User: What is the target, and where does the binder sit?

Reply: It is a copper chaperone from Microbacterium sp., possibly just one domain. The site is an exposed strand edge and the helix beside it, and the binder is a nanobody. The structures and effects described here come from computational predictions assessed at the interface, not from measurements.

User: Here are the sequences, numbered sequentially rather than by an antibody scheme.

Target: MTVQTYTVEGMTCGHCAAAVSREVGAIPGVVEARVDVSAKTLEIDTTTAVGDDRVGAAVAEAGYTLVGRA

Starting nanobody: QVQLQESGGGLVQAGGSLRLSCAKSGRSLSVLEMGWFRQAPGKEREFVAAIEGSSGSTNYADSVKGRFTILRDKGMNTAYLQMNSLEPEDTAVYYCAADLEDPDKDIFIFFWGQGTQVTVSS

Backbone model:
């Protein structure tokens, strides 16, 4: 189990954060996704390493911007 | 820790019925929504049904409307999927998923169960 941690910009409300965690959680290999709105972080628990580009696409699908690894 | 435990899967003849259960246990977090997804061999995981914790509003994939019903207990610790008129095409591993919130912090969590096999024979 590997943890990948990112910074996400634009998350200002709970509904936004839930959308990000859901989109990222749907990526194959992700077991759990956790979004902290105050810290502007996204953590994911993976069974197989997930590429940063794939995470960024999921964050963008939710309407926000992946800044990079935290 | 939080766990989602699926049960109720198995082998059933076409036209038969099964009821799946998904029980949340562990840390007391607010459940925003619970739902079911499924993955057939060689296919991507697809949405089946979801139920909102607060409103009880339901949503279904077109392929299961009229045949499947998602239900919940009042505490939203357990969600159920009643599957009627099962077809061989419904054969898949069914996964429970939950959207959770820590009410004391601005933390939101999406979590998958381990899955339960449903096999529909002709």

How do they meet?

Reply: The binder's CDR3 loop runs along the strand, its Asp106, Phe108, Phe110 and framework Trp112 making backbone hydrogen bonds with target Val37, Val35, Ala33 and Val31. Binder Glu33 and Asp99 form salt bridges with target Arg22.

User: Binder isoleucine 109 rests on target Glu32 and Arg34, and phenylalanine 110 on target Ser21, Arg22 and Gly25. What about isoleucine 109 to tryptophan with phenylalanine 110 to tyrosine?

Reply: Predicted affinity is far lower, so the starting design stays. No reliable pose emerges. Both side chains grow, so crowding is possible, but this pair cannot show where.

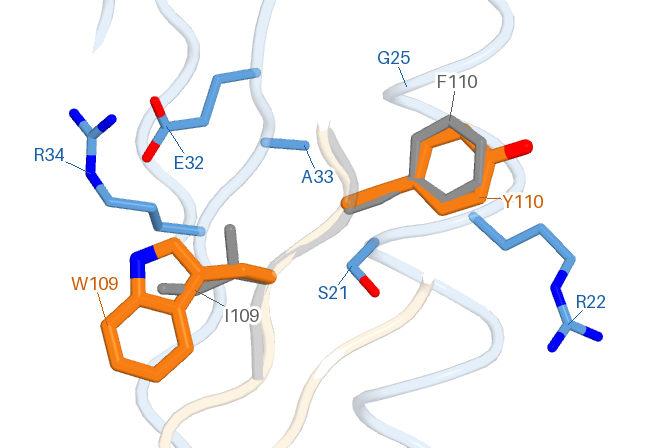
Changes to Trp109 and Tyr110 near target Arg22, Glu32 and Arg34, with old side chains gray, new ones orange and the target blue. Here and below, any dashes link polar atoms that lie close in one sampled model; the text goes by what most predictions agree on, which may be fewer bonds.

User: What about glutamate 101 to valine, proline 103 to glutamate and phenylalanine 108 to alanine? The first two make no lasting contact, while the phenylalanine lies against target Gly14, Ala17, Ala18 and Val37.

Reply: This outperforms the start in silico, and all three changes carry forward. Binder Val101 meets target Gly14, Glu103 hydrogen-bonds to target His15, and Ala108 keeps the two target alanines and its backbone bond. Binder Asp106 also reaches target Cys13 and Gly14. Removing the ring may let the loop settle closer, though credit cannot be divided.

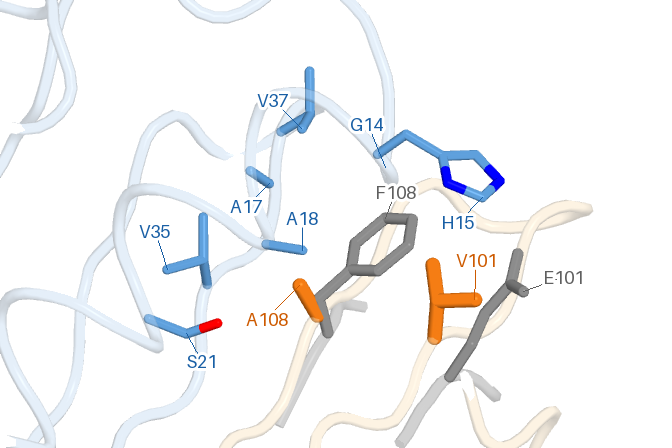
Changes to Ala108 and Val101, with target Gly14, His15, Ala17 and Ala18.

User: And isoleucine 107 to leucine with phenylalanine 111 to threonine? They touch target Asp36 and Glu32, respectively.

Reply: The pair is predicted to boost binding, making this the best design so far. Binder Leu107 only grazes target Val35 and Asp36, while Thr111 hydrogen-bonds to target Glu32. Binder Asp106 trades its Cys13 and Gly14 contacts for a bond to target Ser38. A hydroxyl plausibly suits the acidic Glu32 better than a nonpolar ring does.

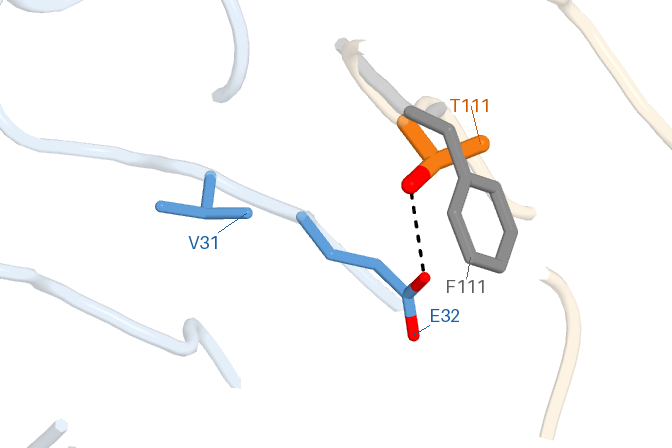
The change to Thr111, beside target Val31 and Glu32.

User: Suppose we make valine 101 to glutamate, alanine 108 to phenylalanine and threonine 111 to phenylalanine. The valine brushes target Gly14, the alanine sits on Ala17 and Ala18, and the threonine bonds to Glu32.

Reply: That is predicted to bind far worse, so the three reversals are dropped. Binder Glu101 finds no steady partner, Phe108 lies against target Gly14, Ala17 and Val37, and Phe111 cannot hydrogen-bond to Glu32. The lost bond and the returning bulk may both matter.

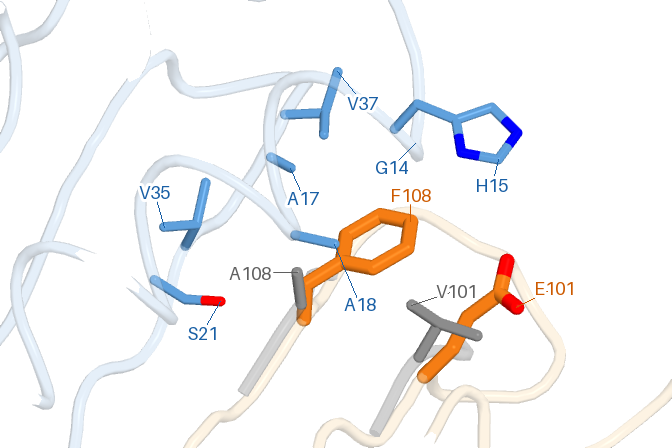
Changes to Phe108 and Glu101, with target Gly14, Ala17 and Val37.

User: What of lysine 105 to leucine and aspartate 106 to proline? The lysine skims target Asp36, and the aspartate contacts Val37 and bonds to Ser38.

Reply: Predicted affinity is higher, and both changes join the best design so far. Binder Leu105 bonds through its backbone to target Ser38. Pro106 nestles against target Cys13 and Val37, keeping the backbone bond to Val37. Proline probably suits that nonpolar patch and may stiffen the loop.

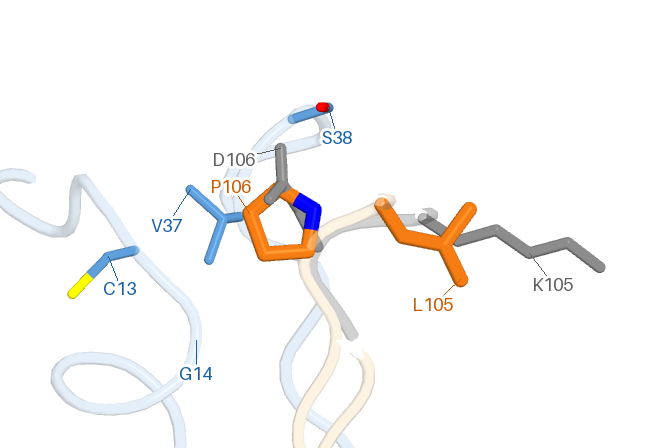
Changes to Pro106 and Leu105, with target Cys13, Val37 and Ser38.

User: How about alanine 108 to arginine and phenylalanine 110 to leucine? Both face the target helix, at Ala17 and Ala18 and at Ser21, Arg22 and Gly25.

Reply: The design underperforms badly in silico and is set aside. It has no dependable pose. A long, charged arginine probably fits poorly against two alanines, and leucine gives up a flat ring.

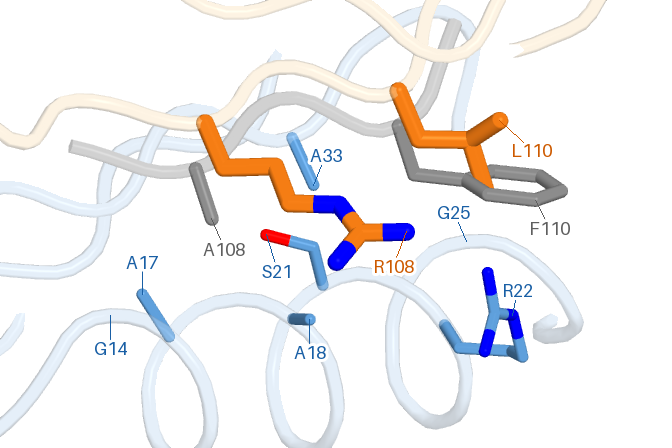
Changes to Arg108 and Leu110, with target Ala17, Ala18 and Arg22.

User: Take aspartate 99 to lysine with alanine 108 to tryptophan. The aspartate pairs with target Arg22, and the alanine touches Ala17 and Ala18.

Reply: Together they are predicted to diminish binding sharply, and neither is kept. The binder cannot be placed with confidence. Lysine could repel target Arg22, and tryptophan could crowd the helix.

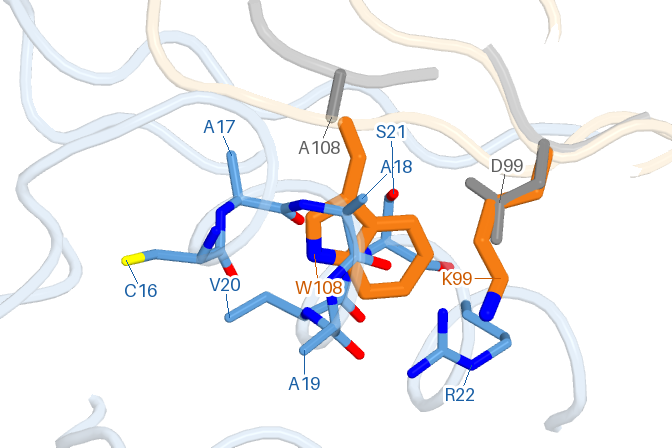
Changes to Trp108 and Lys99, overlaid on the earlier pose near target Ala17, Ala18 and Arg22.

User: What about isoleucine 109 to valine, where it touches target Glu32 and Arg34, and phenylalanine 110 to tyrosine, over Ser21, Arg22 and Gly25?

Reply: Predicted affinity is about the same, so the best design so far stands. Both keep their contacts, presumably because valine remains branched and nonpolar and tyrosine remains aromatic. That points to tryptophan as the likelier problem in the first design, although the surrounding sequence differed.

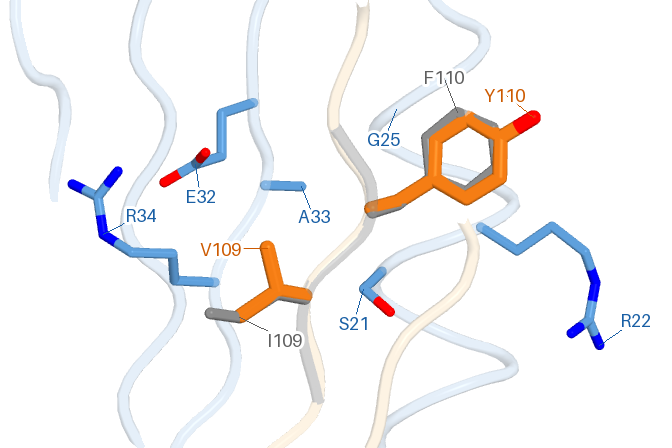
Changes to Tyr110 and Val109, with target Ser21, Arg22, Glu32 and Arg34.

User: Binder leucine 32, in CDR1, touches target His15, and aspartate 99 has its salt bridge to Arg22. What follows from leucine 32 to valine and aspartate 99 to threonine?

Reply: The design performs comparably in silico and is not adopted. Binder Val32 just brushes target Arg22, Thr99 rests on target Ala18 and Arg22, and Leu107 loses touch with target Asp36. The salt bridge seems dispensable here, perhaps because packing replaces it.

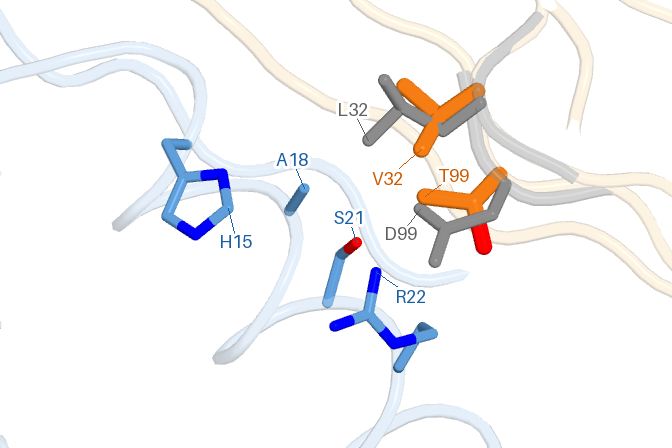
Changes to Thr99 and Val32, with target His15, Ala18 and Arg22.

User: And valine 101 to isoleucine with isoleucine 109 to valine? The first grazes target Gly14, and the second lies on Glu32 and Arg34.

Reply: Predicted binding hardly moves, so nothing carries forward. Binder Ile101 reaches target Gly14 and His15, Pro106 gains Gly14, and Val109 keeps both partners. The extra contacts bring no evident benefit.

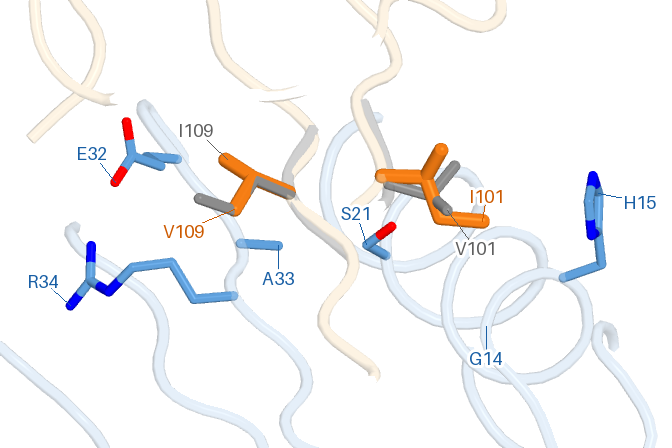
Changes to Val109 and Ile101, with target Gly14, His15, Glu32 and Arg34.

User: Consider proline 106 to phenylalanine and phenylalanine 110 to tryptophan. The proline touches target Cys13 and Val37, and the phenylalanine covers Ser21, Arg22 and Gly25.

Reply: This is predicted to bind worse and is dropped. Binder Trp110 keeps the same partners, but Phe106 loses target Cys13 and Leu105 loses its bond to Ser38. A large ring at 106 may unsettle the turn, though the tryptophan could contribute.

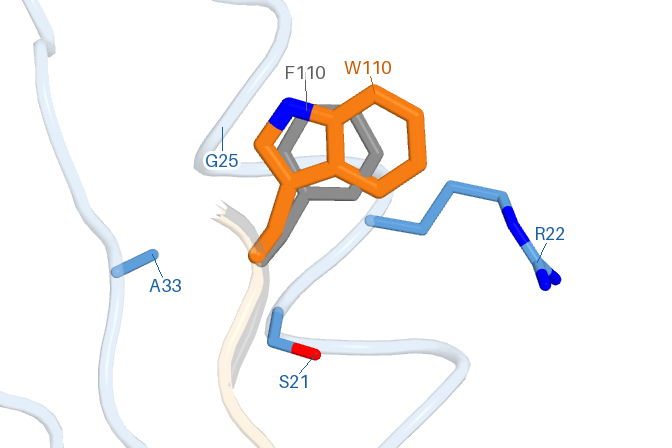
The change to Trp110, with target Ser21, Arg22 and Gly25.

User: What about leucine 107 to glycine and isoleucine 109 to asparagine? They lie along the target strand, on Asp36 and on Glu32 and Arg34.

Reply: Predicted affinity falls steeply, and both are discarded. Binder Gly107 makes only glancing contacts. Asn109 hydrogen-bonds to target Glu32 but leaves Arg34, while Thr111 and Leu105 lose their bonds to target Glu32 and Ser38. Glycine and asparagine favor strands less than the residues they replace, which may loosen the pairing.

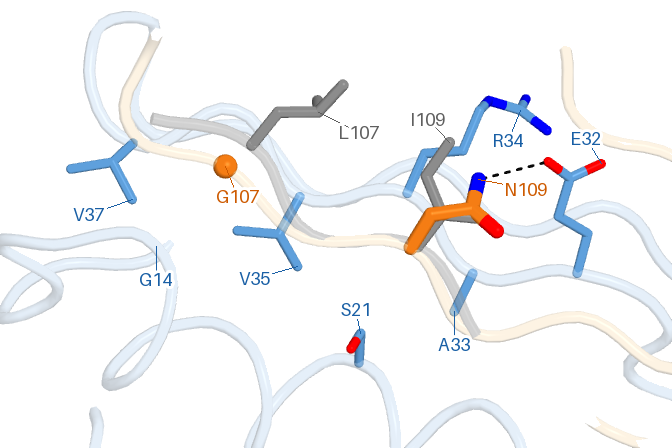
Changes to Asn109 and Gly107, with target Glu32, Arg34 and Val35.

User: How do proline 106 to leucine, at target Cys13 and Val37, and phenylalanine 110 to histidine, at Ser21, Arg22 and Gly25, fare?

Reply: They roughly match the best design so far in silico, without replacing it. Both preserve those contacts, and binder Val101 settles on target Gly14. Leucine apparently suits the nonpolar patch, and histidine still supplies a flat ring. Binder Leu105 again loses its Ser38 bond, so that loss alone is unlikely to explain the earlier declines.

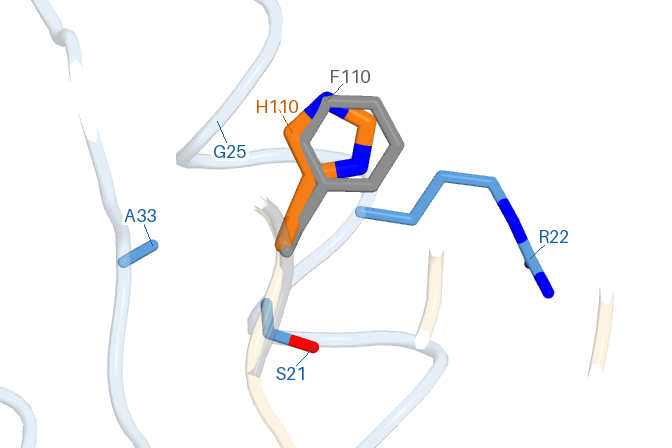
The change to His110, with target Ser21, Arg22 and Gly25.

User: Suppose alanine 108 to phenylalanine comes with phenylalanine 110 to glutamine. The alanine meets target Ala17 and Ala18, and the ring spans Ser21 to Gly25.

Reply: The design is predicted to bind much worse and is not kept. Binder Phe108 adds target Gly14 and Val37, and Leu107 adds Arg34 and Val35, but Gln110 loses target Ser21 and Pro106 loses Cys13. Bulk at 108 may displace the loop, while glutamine may cover the helix less well than a ring.

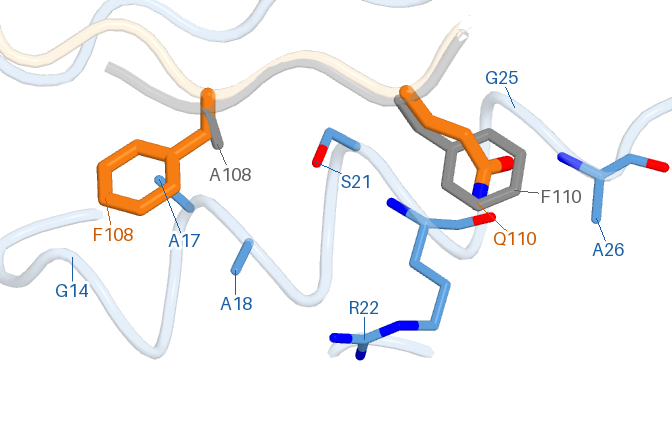
Changes to Phe108 and Gln110, with target Ala17, Ala18, Ser21 and Arg22.

User: And isoleucine 109 to glutamate with phenylalanine 110 to leucine? These touch target Glu32 and Arg34, and Ser21, Arg22 and Gly25.

Reply: Predicted affinity is far lower, so both are left behind. No convincing pose appears. Glutamate could be repelled by target Glu32 despite the nearby Arg34, and position 110 again lacks a ring.

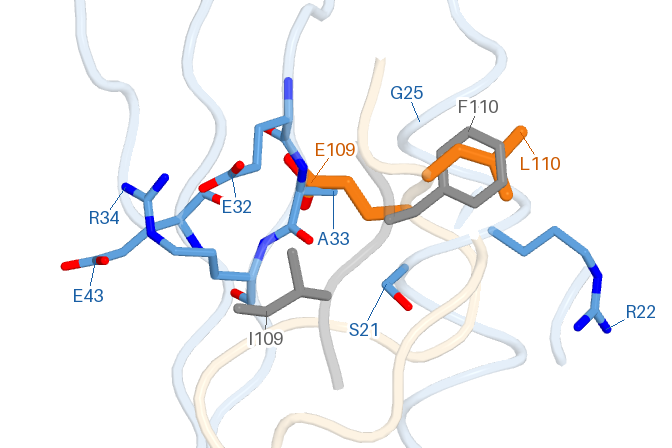
Changes to Leu110 and Glu109, overlaid on the earlier pose near target Arg22, Glu32 and Arg34.

User: What about proline 106 to tryptophan and threonine 111 to asparagine? The proline sits on target Cys13 and Val37, and the threonine bonds to Glu32.

Reply: The pair underperforms in silico and is dropped. Binder Trp106 keeps both partners and adds target Thr12, Asn111 still bonds to Glu32, and Leu105 loses Ser38. The contacts explain little, though this resembles the earlier result with a large ring at 106.

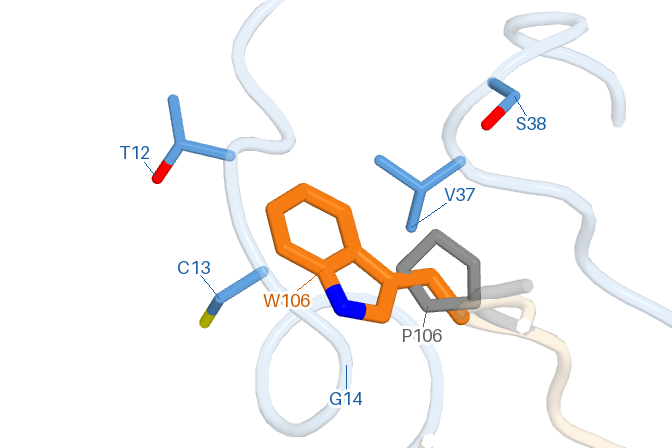
The change to Trp106, with target Thr12, Cys13 and Val37.

User: Then isoleucine 109 to valine with threonine 111 to phenylalanine? Both touch target Glu32, the threonine through a hydrogen bond, and the isoleucine also touches Arg34.

Reply: This is predicted to diminish binding greatly, leaving the best design so far in place. Binder Val109 keeps its contacts and Val101 settles on target Gly14, but Phe111 touches Glu32 without bonding. Since Val109 appears in two neutral designs, the phenylalanine is the likely cause.

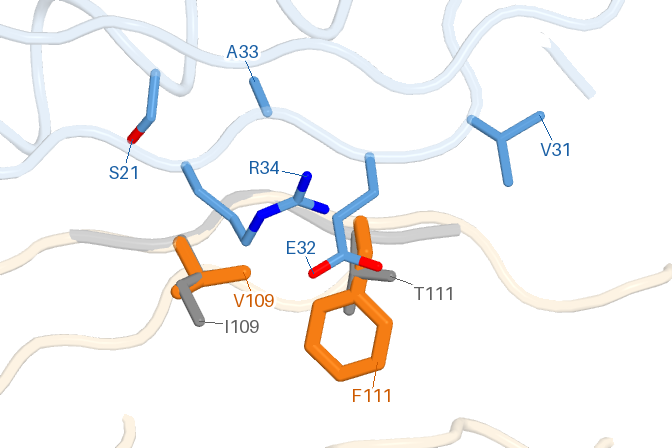
Changes to Val109 and Phe111, with target Glu32 and Arg34.

User: What of glutamate 103 to threonine, alanine 108 to lysine and isoleucine 109 to glutamate? The glutamate bonds to target Gly14 and His15, the alanine touches Ala17 and Ala18, and the isoleucine touches Glu32 and Arg34.

Reply: The design is predicted to bind far worse, and none is kept. Its pose is unresolved. Threonine may be too short to reach target His15, and the other changes put charges where nonpolar side chains packed.

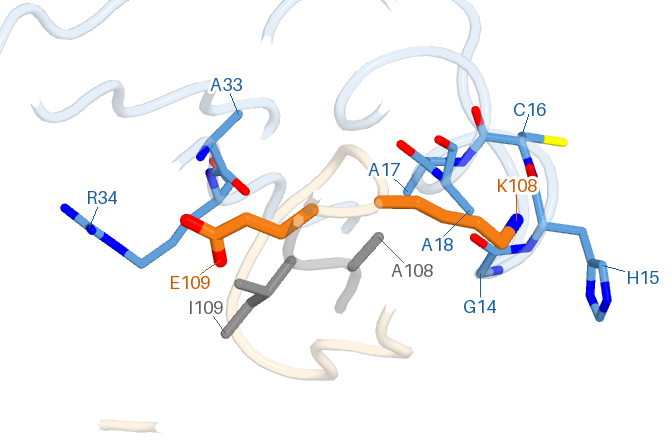
Changes to Lys108 and Glu109, overlaid on the earlier pose near target Ala17, Ala18 and Arg34.

User: Which design is best overall?

Reply: The one carrying binder Val101, Glu103, Leu105, Pro106, Leu107, Ala108 and Thr111. It far outperforms the start in silico, with a confidently modelled interface.

Its sequence: QVQLQESGGGLVQAGGSLRLSCAKSGRSLSVLEMGWFRQAPGKEREFVAAIEGSSGSTNYADSVKGRFTILRDKGMNTAYLQMNSLEPEDTAVYYCAADLVDEDLPLAIFTWGQGTQVTVSS

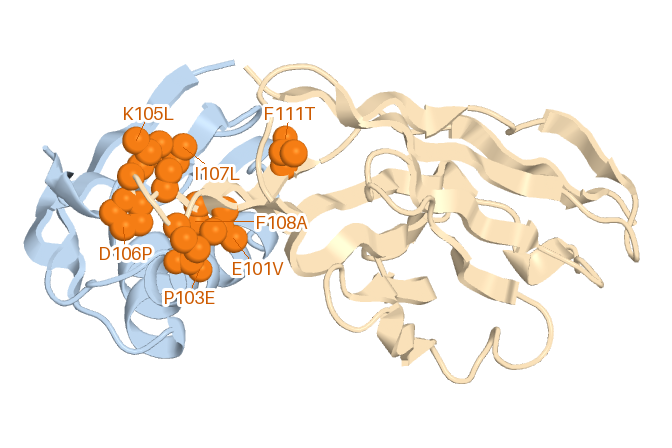
The whole final complex, with the target pale blue, the binder pale orange and the changed side chains as orange spheres.

User: So what does this target want from a binder?

Reply: The predictions favor a CDR3 that pairs with the target strand through backbone bonds from binder positions 106, 108, 110 and 112. Facing the helix, they favor proline or leucine at 106, a small alanine at 108, and phenylalanine, tyrosine or histidine at 110. Along the strand, they favor leucine at 107, isoleucine or valine at 109, and threonine at 111 to bond with target Glu32. Binder Glu103 adds bonds to target Gly14 and His15, while position 99 accepts aspartate or threonine beside target Arg22.

They disfavor large rings at 106, bulky or charged residues at 108, glycine at 107, polar residues or tryptophan at 109, loss of the ring at 110, phenylalanine at 111 and lysine at 99. Because the changes come in combinations, each single-position preference is an inference.